The target was a Gnk2-homologous domain from putative cysteine-rich repeat secretory protein 16 of Arabidopsis thaliana. Its site spanned a helical stretch and neighbouring strands and loop, with both charged and nonpolar side chains. The binder was a 124-residue nanobody. All structures and binding effects described here were computed, and none was measured.

Target sequence: YLNHKCLANQGKYKPGSWYEKKLQSIIVSIGSGDGFTLGYDMMALGKDSDYVAVTNQCRGDSNGSMCRSCFATAIARVTRCPRYKGAIIWYDQCTLQISPFDT

Starting nanobody: QVQLQESGGGLVQAGGSLRLSCATSTHLSNLFAVAWFRQAPGKEREFVAVLIIKSGFTDYANSVKNRFTISRDNAKNTVYLQMNSLKPEDTAVYYCAATSRREVNDSPSYFDNWGQGTQVTVSS

Backbone model:
Amino acid sequence: YLNHKCLANQGKYKPGSWYEKKLQSIIVSIGSGDGFTLGYDMMALGKDSDYVAVTNQCRGDSNGSMCRSCFATAIARVTRCPRYKGAIIWYDQCTLQISPFDT
Amino acid sequence: QVQLQESGGGLVQAGGSLRLSCATSTHLSNLFAVAWFRQAPGKEREFVAVLIIKSGFTDYANSVKNRFTISRDNAKNTVYLQMNSLKPEDTAVYYCAATSRREVNDSPSYFDNWGQGTQVTVSS
């Protein structure tokens, strides 16, 4: 664990909201996928003001199982940004980004 | 190449129900999302519903919320659209669409594979 940044200017979501349900859907889909072999995955759902994207970027030397473990650890640390629509979590092996917009 | 085939369209009176089927040529687990779109005469193709395969998440166009339900049968590699309380404005050609890309919204451009469509006509 290196650092985190909660992006307050991107707003918060309510518990049980569609934003939370979409975020959890993307987290499950990345976690069960095979993007860890490449060391990069990005998934997004939605439209306009109802958009959610998650990006996981691993170091070039942290592909495969190390990338998967880093992603799981980073997701567990998202509680440091409770209900923020935007967050960045930095670990030695990977960076996790959650965004309410495309970019 | 993933092939999609819709079935179950037809003529129905307002207030009636239909179930559309979309058979895929691949295991659903090979796809990221399956969606339904529709196109009425003189209009652009519009989003109806989406299913995210791995998570089971579903979303709907506001005009069909609480009336339509997207579902699946993994053993048959088939996605369904249950349409209840049908209205004349639901009349359209209904298309099944699928993608293996990891980004999806309500735009047809996000989907790589399309069926040929099935006509649904709701009479008043």

Residues are numbered sequentially along each chain, not by an antibody scheme. Every substitution was made in the incumbent, the best nanobody up to that point, and judged against it. The first incumbent was the starting design, which had no reliably predicted position on the target.

## Trial 1: positions 32 and 102

Phe32Trp in CDR1 and Arg102Trp in CDR3 were together predicted to diminish binding. Both introduced a bulky indole ring, and the second removed a positive charge. Neither variant nor incumbent docked convincingly, so no contact could explain the difference.

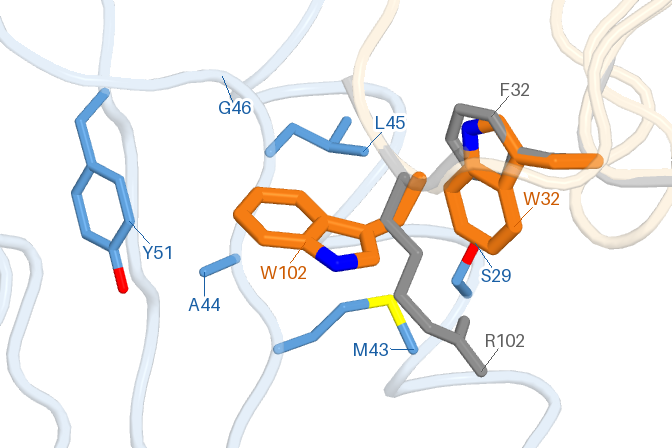
Phe32Trp and Arg102Trp near target Met43, Ala44 and Leu45, with the old binder laid onto the new pose, old side chains in gray, new ones in orange and target residues in blue. In every panel, a dashed line is a polar contact in that particular model; the text goes by what most predictions agree on, which may be fewer bonds.

## Trial 2: positions 54 and 102

With Lys54Met in CDR2 and Arg102Asn in CDR3, the modelled interaction got weaker. Two long, positively charged side chains became neutral, but the binder's placement stayed too uncertain to show whether those charges had partners.

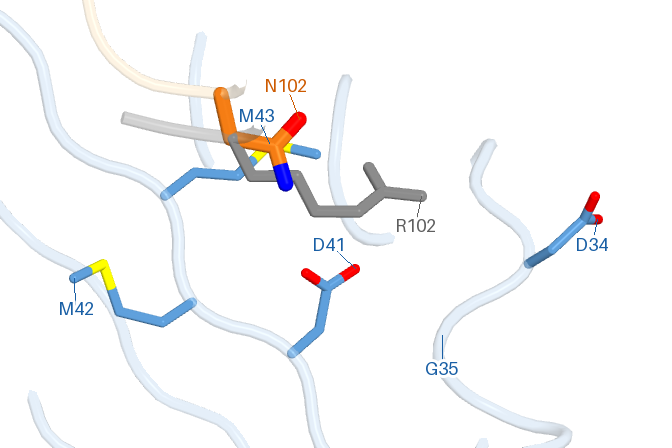
Arg102Asn with target Asp41, Met42 and Met43.

## Trial 3: positions 55 and 103

The variant carrying Ser55Val in CDR2 and Glu103Tyr in CDR3 was predicted to bind worse. A small hydroxyl side chain became branched and nonpolar, and an acid became aromatic. No dependable pose emerged to suggest a cause.

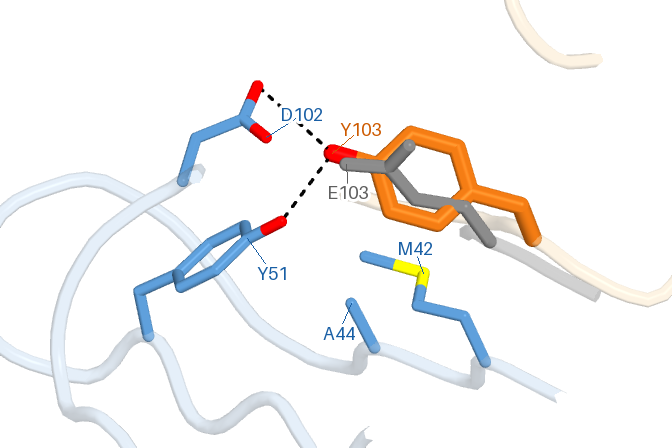
Glu103Tyr with target Met42, Ala44 and Tyr51.

## Trial 4: positions 55 and 57

Ser55Gly and Phe57Tyr, both in CDR2, weakened the modelled interaction. Glycine removed a side chain and allowed more backbone freedom, while tyrosine added a hydroxyl to the ring. The interface remained undefined.

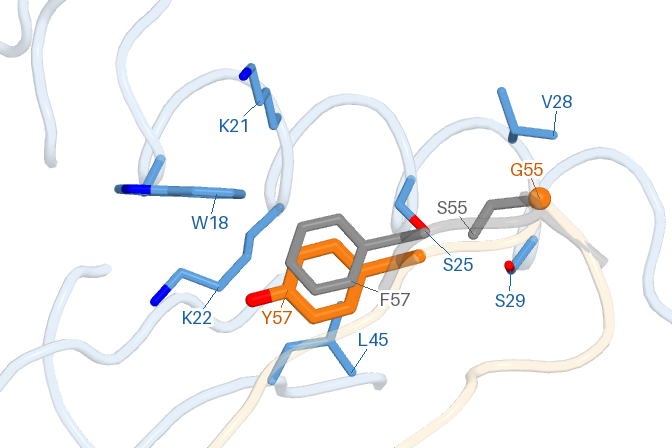
Ser55Gly and Phe57Tyr with target Trp18, Lys21, Lys22, Ser25 and Val28.

## Trial 5: positions 57 and 103

Combining Phe57Tyr with Glu103Tyr left predicted binding about the same, and the starting design stayed the incumbent. Each tyrosine had earlier fared worse alongside a replacement of Ser55. That hinted that losing the serine had been the cost, though there was still no trustworthy pose to support the idea.

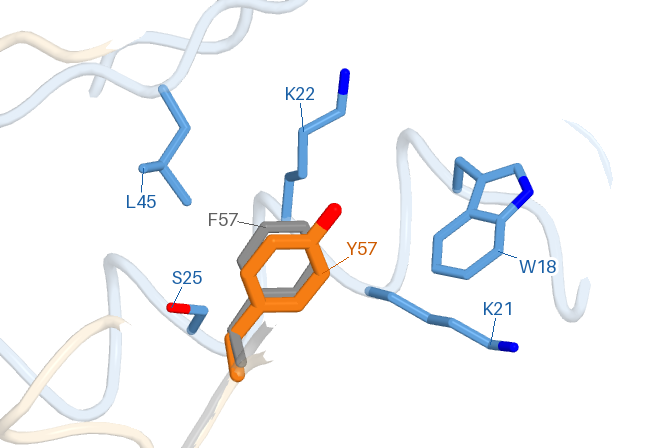
Phe57Tyr with target Trp18, Lys21, Lys22, Ser25 and Leu45.

## Trial 6: positions 32 and 57

Phe32Ala and Phe57Val were predicted to diminish binding. They replaced aromatic rings in CDR1 and CDR2 with smaller aliphatic groups, leaving less surface for packing. With the docking unresolved, the loss could not be traced to either one.

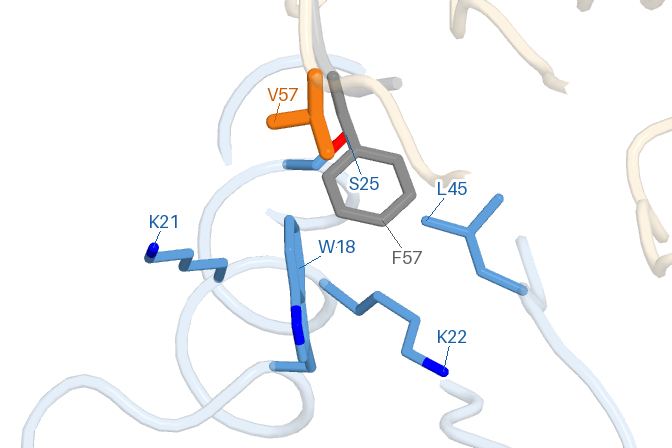
Phe57Val with target Trp18, Lys21, Lys22, Ser25 and Leu45.

## Trial 7: positions 55 and 106

After Ser55Glu in CDR2 and Asp106Glu in CDR3, the nanobody was predicted to bind worse. One substitution added a negative charge and the other lengthened an existing acidic side chain. Again there were no reliable contacts to interpret.

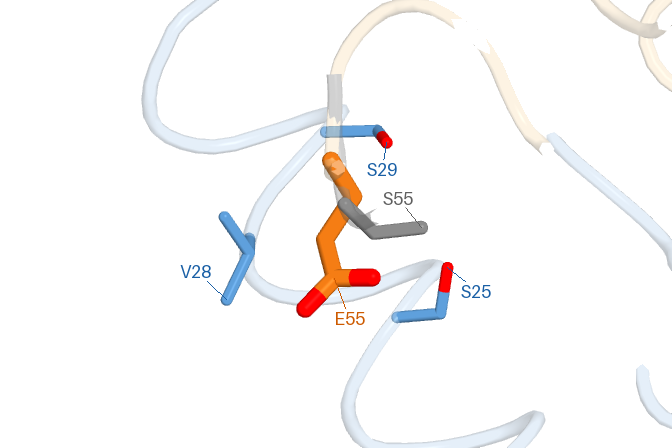
Ser55Glu with target Ser25, Val28 and Ser29.

## Trial 8: positions 32 and 103

Phe32Asn and Glu103Ala made the modelled interaction far stronger, and this variant became the incumbent. The binder now had a well-defined pose, in which Asn32 grazed the target's Met43 and Ala103 made only light contact with the target's Ala44.

Such slight contacts could hardly explain so large a gain. More plausibly, the ring at 32 or the charge at 103 had obstructed docking. A glutamate is costly to strip of water beside a nonpolar residue such as alanine. Neither substitution was tried alone, so the credit belonged to the pair.

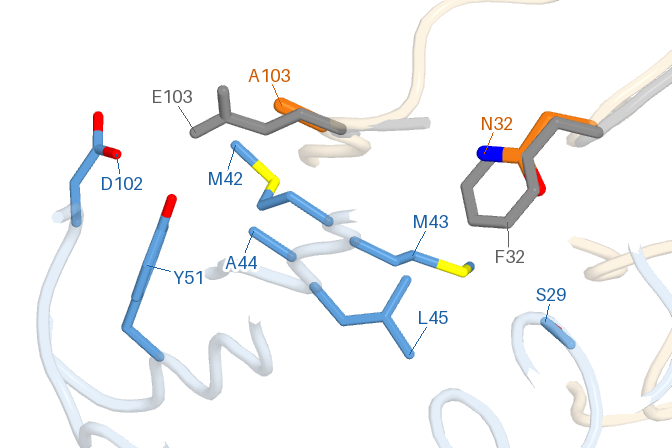
Phe32Asn and Glu103Ala with target Met42, Met43, Ala44 and Leu45.

## Trial 9: positions 54 and 104

Lys54Thr in CDR2 with Val104Tyr in CDR3 gave a design predicted to bind worse. Lys54 had rested against the target's Ser29, and threonine kept that contact while adding a hydrogen bond to it.

Val104 had packed against target Leu45 and formed backbone-to-backbone hydrogen bonds with target Ala44 and Gly46. Tyrosine retained the Leu45 and Ala44 contacts and reached target Met43, but the Gly46 bond disappeared, as did the packing of binder Ile52 against Met43. The larger ring may have disturbed a close fit.

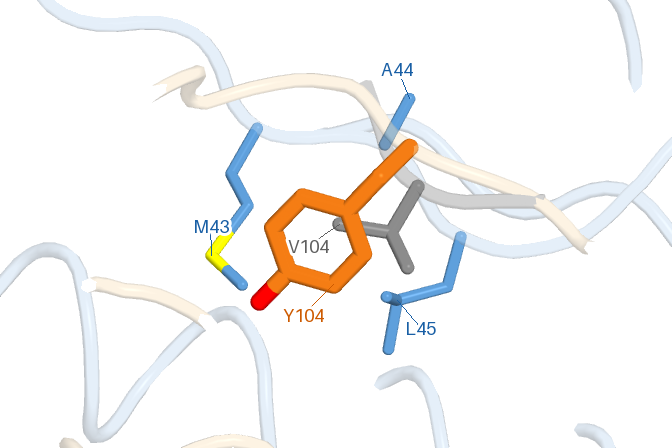
Val104Tyr with target Met43, Ala44 and Leu45.

## Trial 10: positions 102 and 104

The modelled interaction became much weaker with Arg102Tyr and Val104His in CDR3. Arg102 had made a salt bridge with the target's Asp41, hydrogen-bonded to the Met42 backbone, packed against Met43 and paired its own backbone with that of Ala44. Tyrosine merely lay against Asp41 and Met42.

His104 touched target Ala44 and Tyr51 and hydrogen-bonded to the latter, but gave up valine's backbone bonds and Leu45 packing. The new contacts apparently could not replace the charge pair and the main-chain pairing along the target strand.

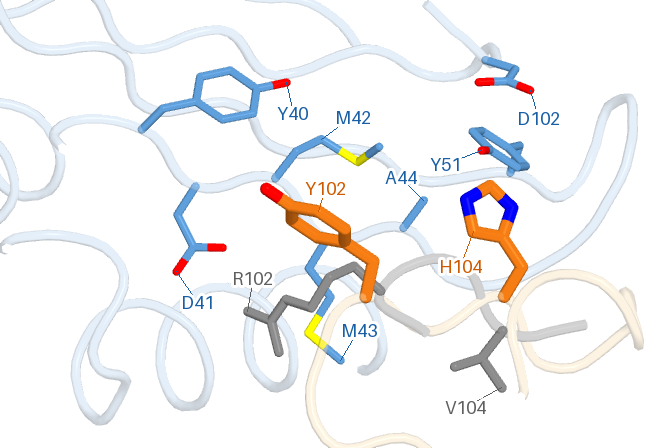
Arg102Tyr and Val104His with target Asp41, Met42, Met43, Ala44 and Tyr51.

## Trial 11: position 55

Ser55Thr alone was predicted to diminish binding sharply. This CDR2 serine had hydrogen-bonded to Ser25 on the target's helix and sat against both Ser25 and Val28. With threonine, the binder no longer had a reliable pose.

Threonine keeps the hydroxyl, so the likely problem was its extra methyl group, which could crowd the helix or alter the loop's shape. Glycine, valine and glutamate had also featured in weaker predictions, though always with a second substitution and on the starting design.

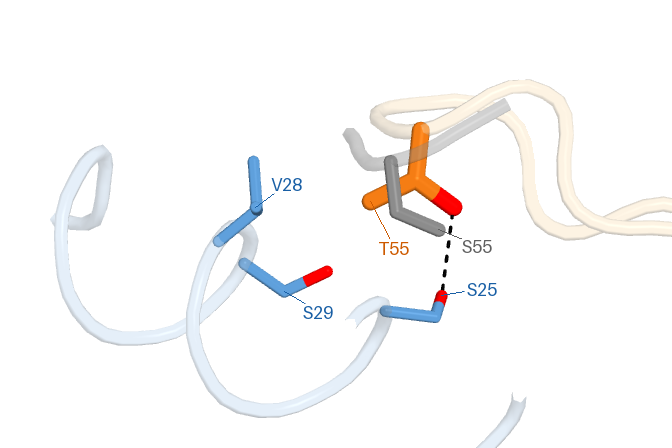
Ser55Thr with target Ser25, Val28 and Ser29.

## Trial 12: positions 57 and 104

With Phe57Trp and Val104Thr, the design was predicted to bind far worse and its pose became uncertain. Phe57 had nestled among the target's Trp18, Lys21, Lys22, Ser25 and Leu45, where a ring could use the lysines' hydrocarbon stems as well as the nonpolar side chains.

Tryptophan may have been too large there. Threonine, although shaped like valine, would have put a polar group near target Leu45. Either could have been responsible.

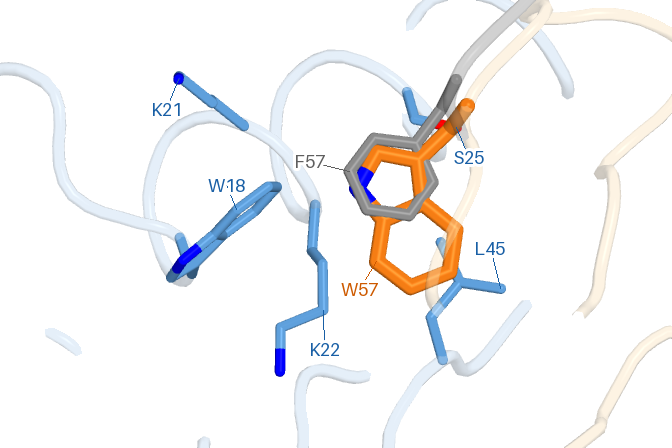
Phe57Trp with target Trp18, Lys21, Lys22, Ser25 and Leu45.

## Trial 13: positions 57 and 102

Phe57Glu together with Arg102Asn greatly weakened the modelled interaction, and no convincing pose remained. An acid at 57 might seem suited to the target's Lys21 and Lys22, but it took away the ring that had packed against them. Asparagine at 102 was shorter than arginine and lacked the charge for a salt bridge with target Asp41. Both loops probably lost an anchor.

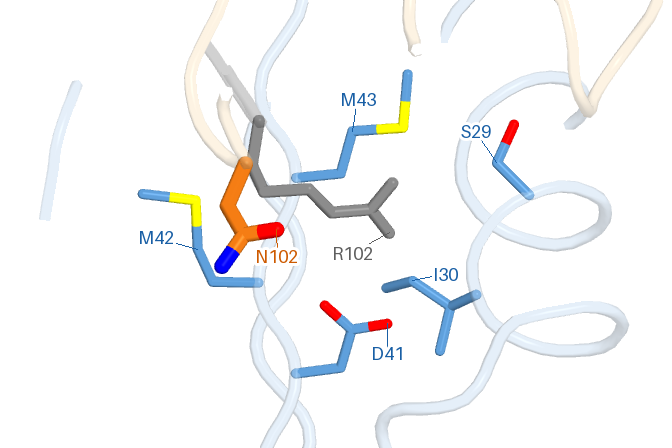
Arg102Asn near target Asp41, Met42 and Met43, with the variant laid onto the earlier design's pose.

## Trial 14: position 104

On its own, Val104Tyr was predicted to bind much worse. Tyrosine preserved the backbone bond with target Ala44 and the packing against Leu45, but again lost the backbone bond to Gly46.

This isolated the cost of the ring and suggested that compact valine let CDR3 lie closer to the target. The drop had been smaller in trial 9, so Lys54Thr may have compensated in part there.

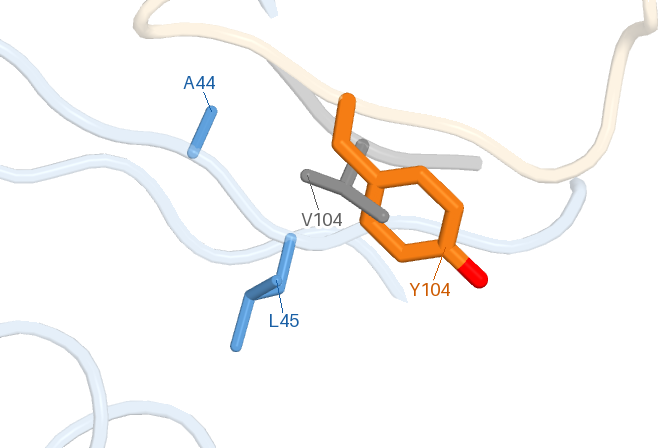
Val104Tyr with target Ala44 and Leu45.

## Trial 15: positions 57 and 103

Predicted binding fell steeply with Phe57Arg and Ala103Asn, and the docking became unreliable. Arginine replaced the well-packed ring with a positive charge that the target's Lys21 and Lys22 could repel. Asparagine put a polar amide where alanine had brushed target Ala44. Their separate effects were unknown.

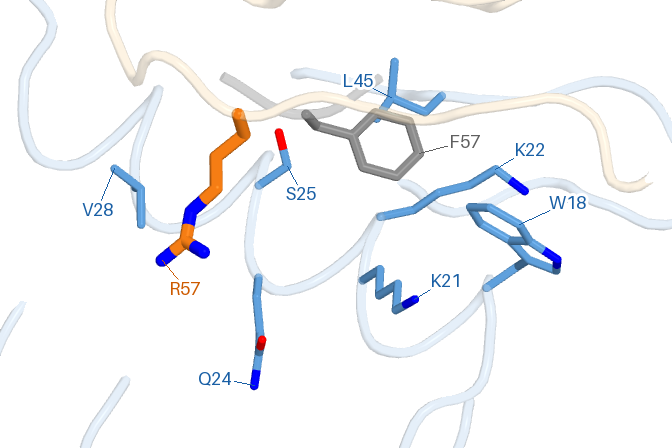
Phe57Arg with target Trp18, Lys21, Lys22, Ser25 and Leu45.

## Trial 16: positions 52 and 57

Ile52Arg and Phe57Ile in CDR2 produced a far weaker modelled interaction, with no settled pose. Ile52 had packed against the target's Met43 and Leu45, a nonpolar surface poorly suited to a charge. Isoleucine at 57 remained hydrophobic but offered less reach than phenylalanine and no flat face. Either change could have loosened the packing around Leu45, which both original residues had touched.

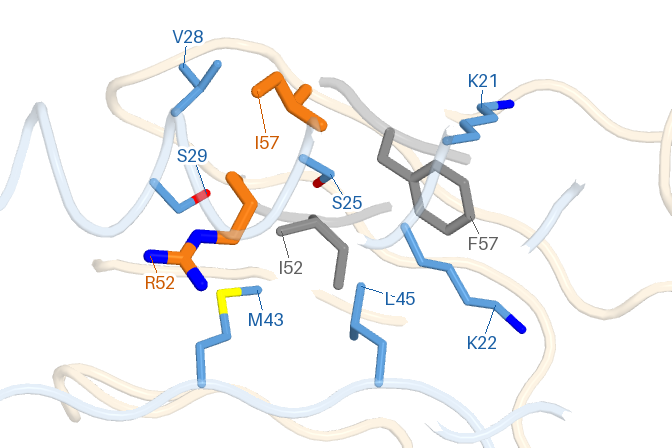
Ile52Arg and Phe57Ile with target Lys21, Lys22, Ser25, Met43 and Leu45.

## Trial 17: positions 34 and 103

Val34Met in CDR1 and Ala103Ile in CDR3 were predicted to boost binding, and both were carried forward in a new incumbent. Where alanine had only brushed the target's Ala44, isoleucine packed against both Ala44 and Met42, plausibly filling spare nonpolar space.

Position 34 made no lasting contact with the target as either valine or methionine. The contacts therefore pointed toward Ile103, but an indirect contribution from Met34 could not be excluded.

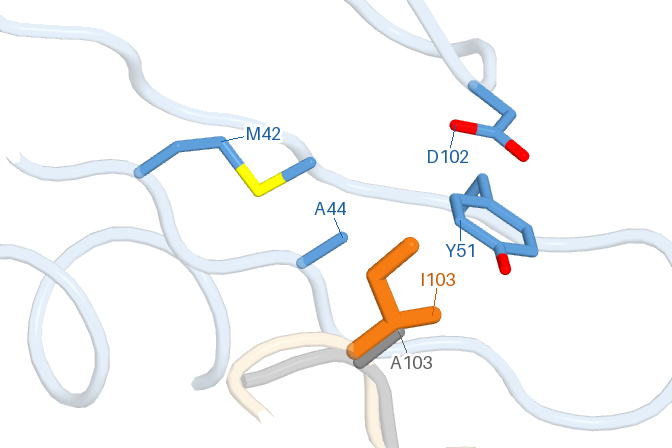
Ala103Ile with target Met42, Ala44 and Tyr51.

## Trial 18: position 110

The modelled interaction got stronger with Tyr110Arg in CDR3, and this design took over as incumbent. Neither tyrosine nor arginine touched the target consistently. Elsewhere in the loop, however, binder Asn105 gained a hydrogen bond to the backbone of target Gly46. The benefit was probably indirect, perhaps through a change in how CDR3 settled.

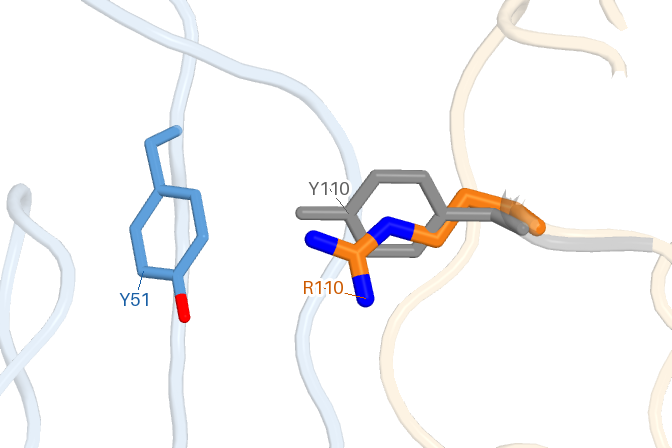
Tyr110Arg with target Tyr51.

## Trial 19: positions 32 and 103

Asn32Asp and Ile103Phe yielded a variant predicted to bind far worse. Asn32 had packed against the target's Met43 in the incumbent, whereas aspartate made no lasting contact. Phe103 kept target Ala44 but lost Met42.

The target's Lys47 also changed partners. It lost its packing with binder Asn105 and its salt bridge with Asp106, instead packing and forming a salt bridge with Asp59 and hydrogen-bonding to the Tyr60 backbone. Asn105 lost its bond to target Gly46 too. The added charge, the bulkier ring or both seemed to have shifted CDR3 from its seat.

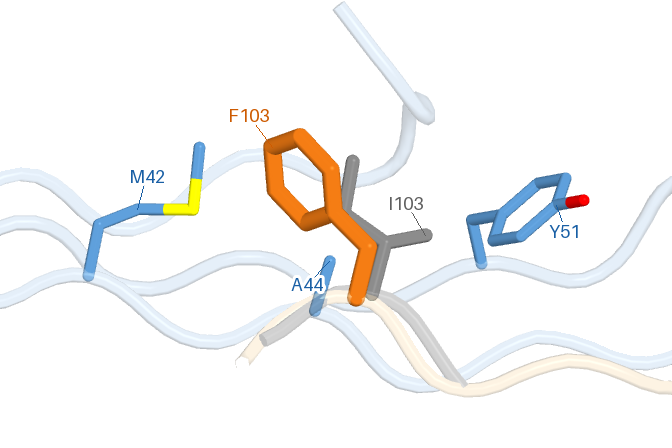
Ile103Phe with target Met42, Ala44 and Tyr51.

## The overall best design

The best design was the incumbent from trial 18, which differed from the start by Phe32Asn, Val34Met, Glu103Ile and Tyr110Arg. It had a confidently modelled interface and was predicted to bind far better than the starting nanobody.

Final sequence: QVQLQESGGGLVQAGGSLRLSCATSTHLSNLNAMAWFRQAPGKEREFVAVLIIKSGFTDYANSVKNRFTISRDNAKNTVYLQMNSLKPEDTAVYYCAATSRRIVNDSPSRFDNWGQGTQVTVSS

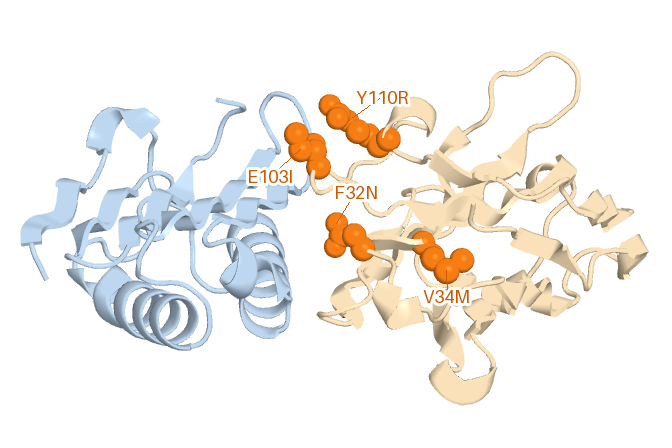
The whole final complex, with the target in pale blue, the binder in pale orange and the side chains that differ from the start as orange spheres.

## What the target wanted from a binder

The predictions favored a CDR3 that ran along the target from Asp41 to Lys47, held by backbone hydrogen bonds with a salt bridge at each end. Arg102 supplied a long, positive side chain for target Asp41, and Asp106 an acid for target Lys47. Between them, aliphatic Ile103 covered target Met42 and Ala44, compact Val104 met Leu45, and Asn105 bonded to the Gly46 backbone.

In CDR2, the models favored small, polar Ser55 against target Ser25 and Val28, the Phe57 ring between the helix and Leu45, and nonpolar Ile52 on Met43 and Leu45. Binder Lys54 and Asp59 added packing against target Ser29 and Trp18, respectively. In CDR1, neutral Asn32 lay against target Met43. Arg110 helped without steady contact, while the role of Met34 stayed unresolved.

The clearest things to avoid, each predicted to be very costly alone, were threonine at 55 and tyrosine at 104. Paired substitutions argued less directly against removing Arg102, placing charges at 32, 52, 57 or 103, putting rings at 32 or 103, and replacing Phe57 with tryptophan or an aliphatic side chain.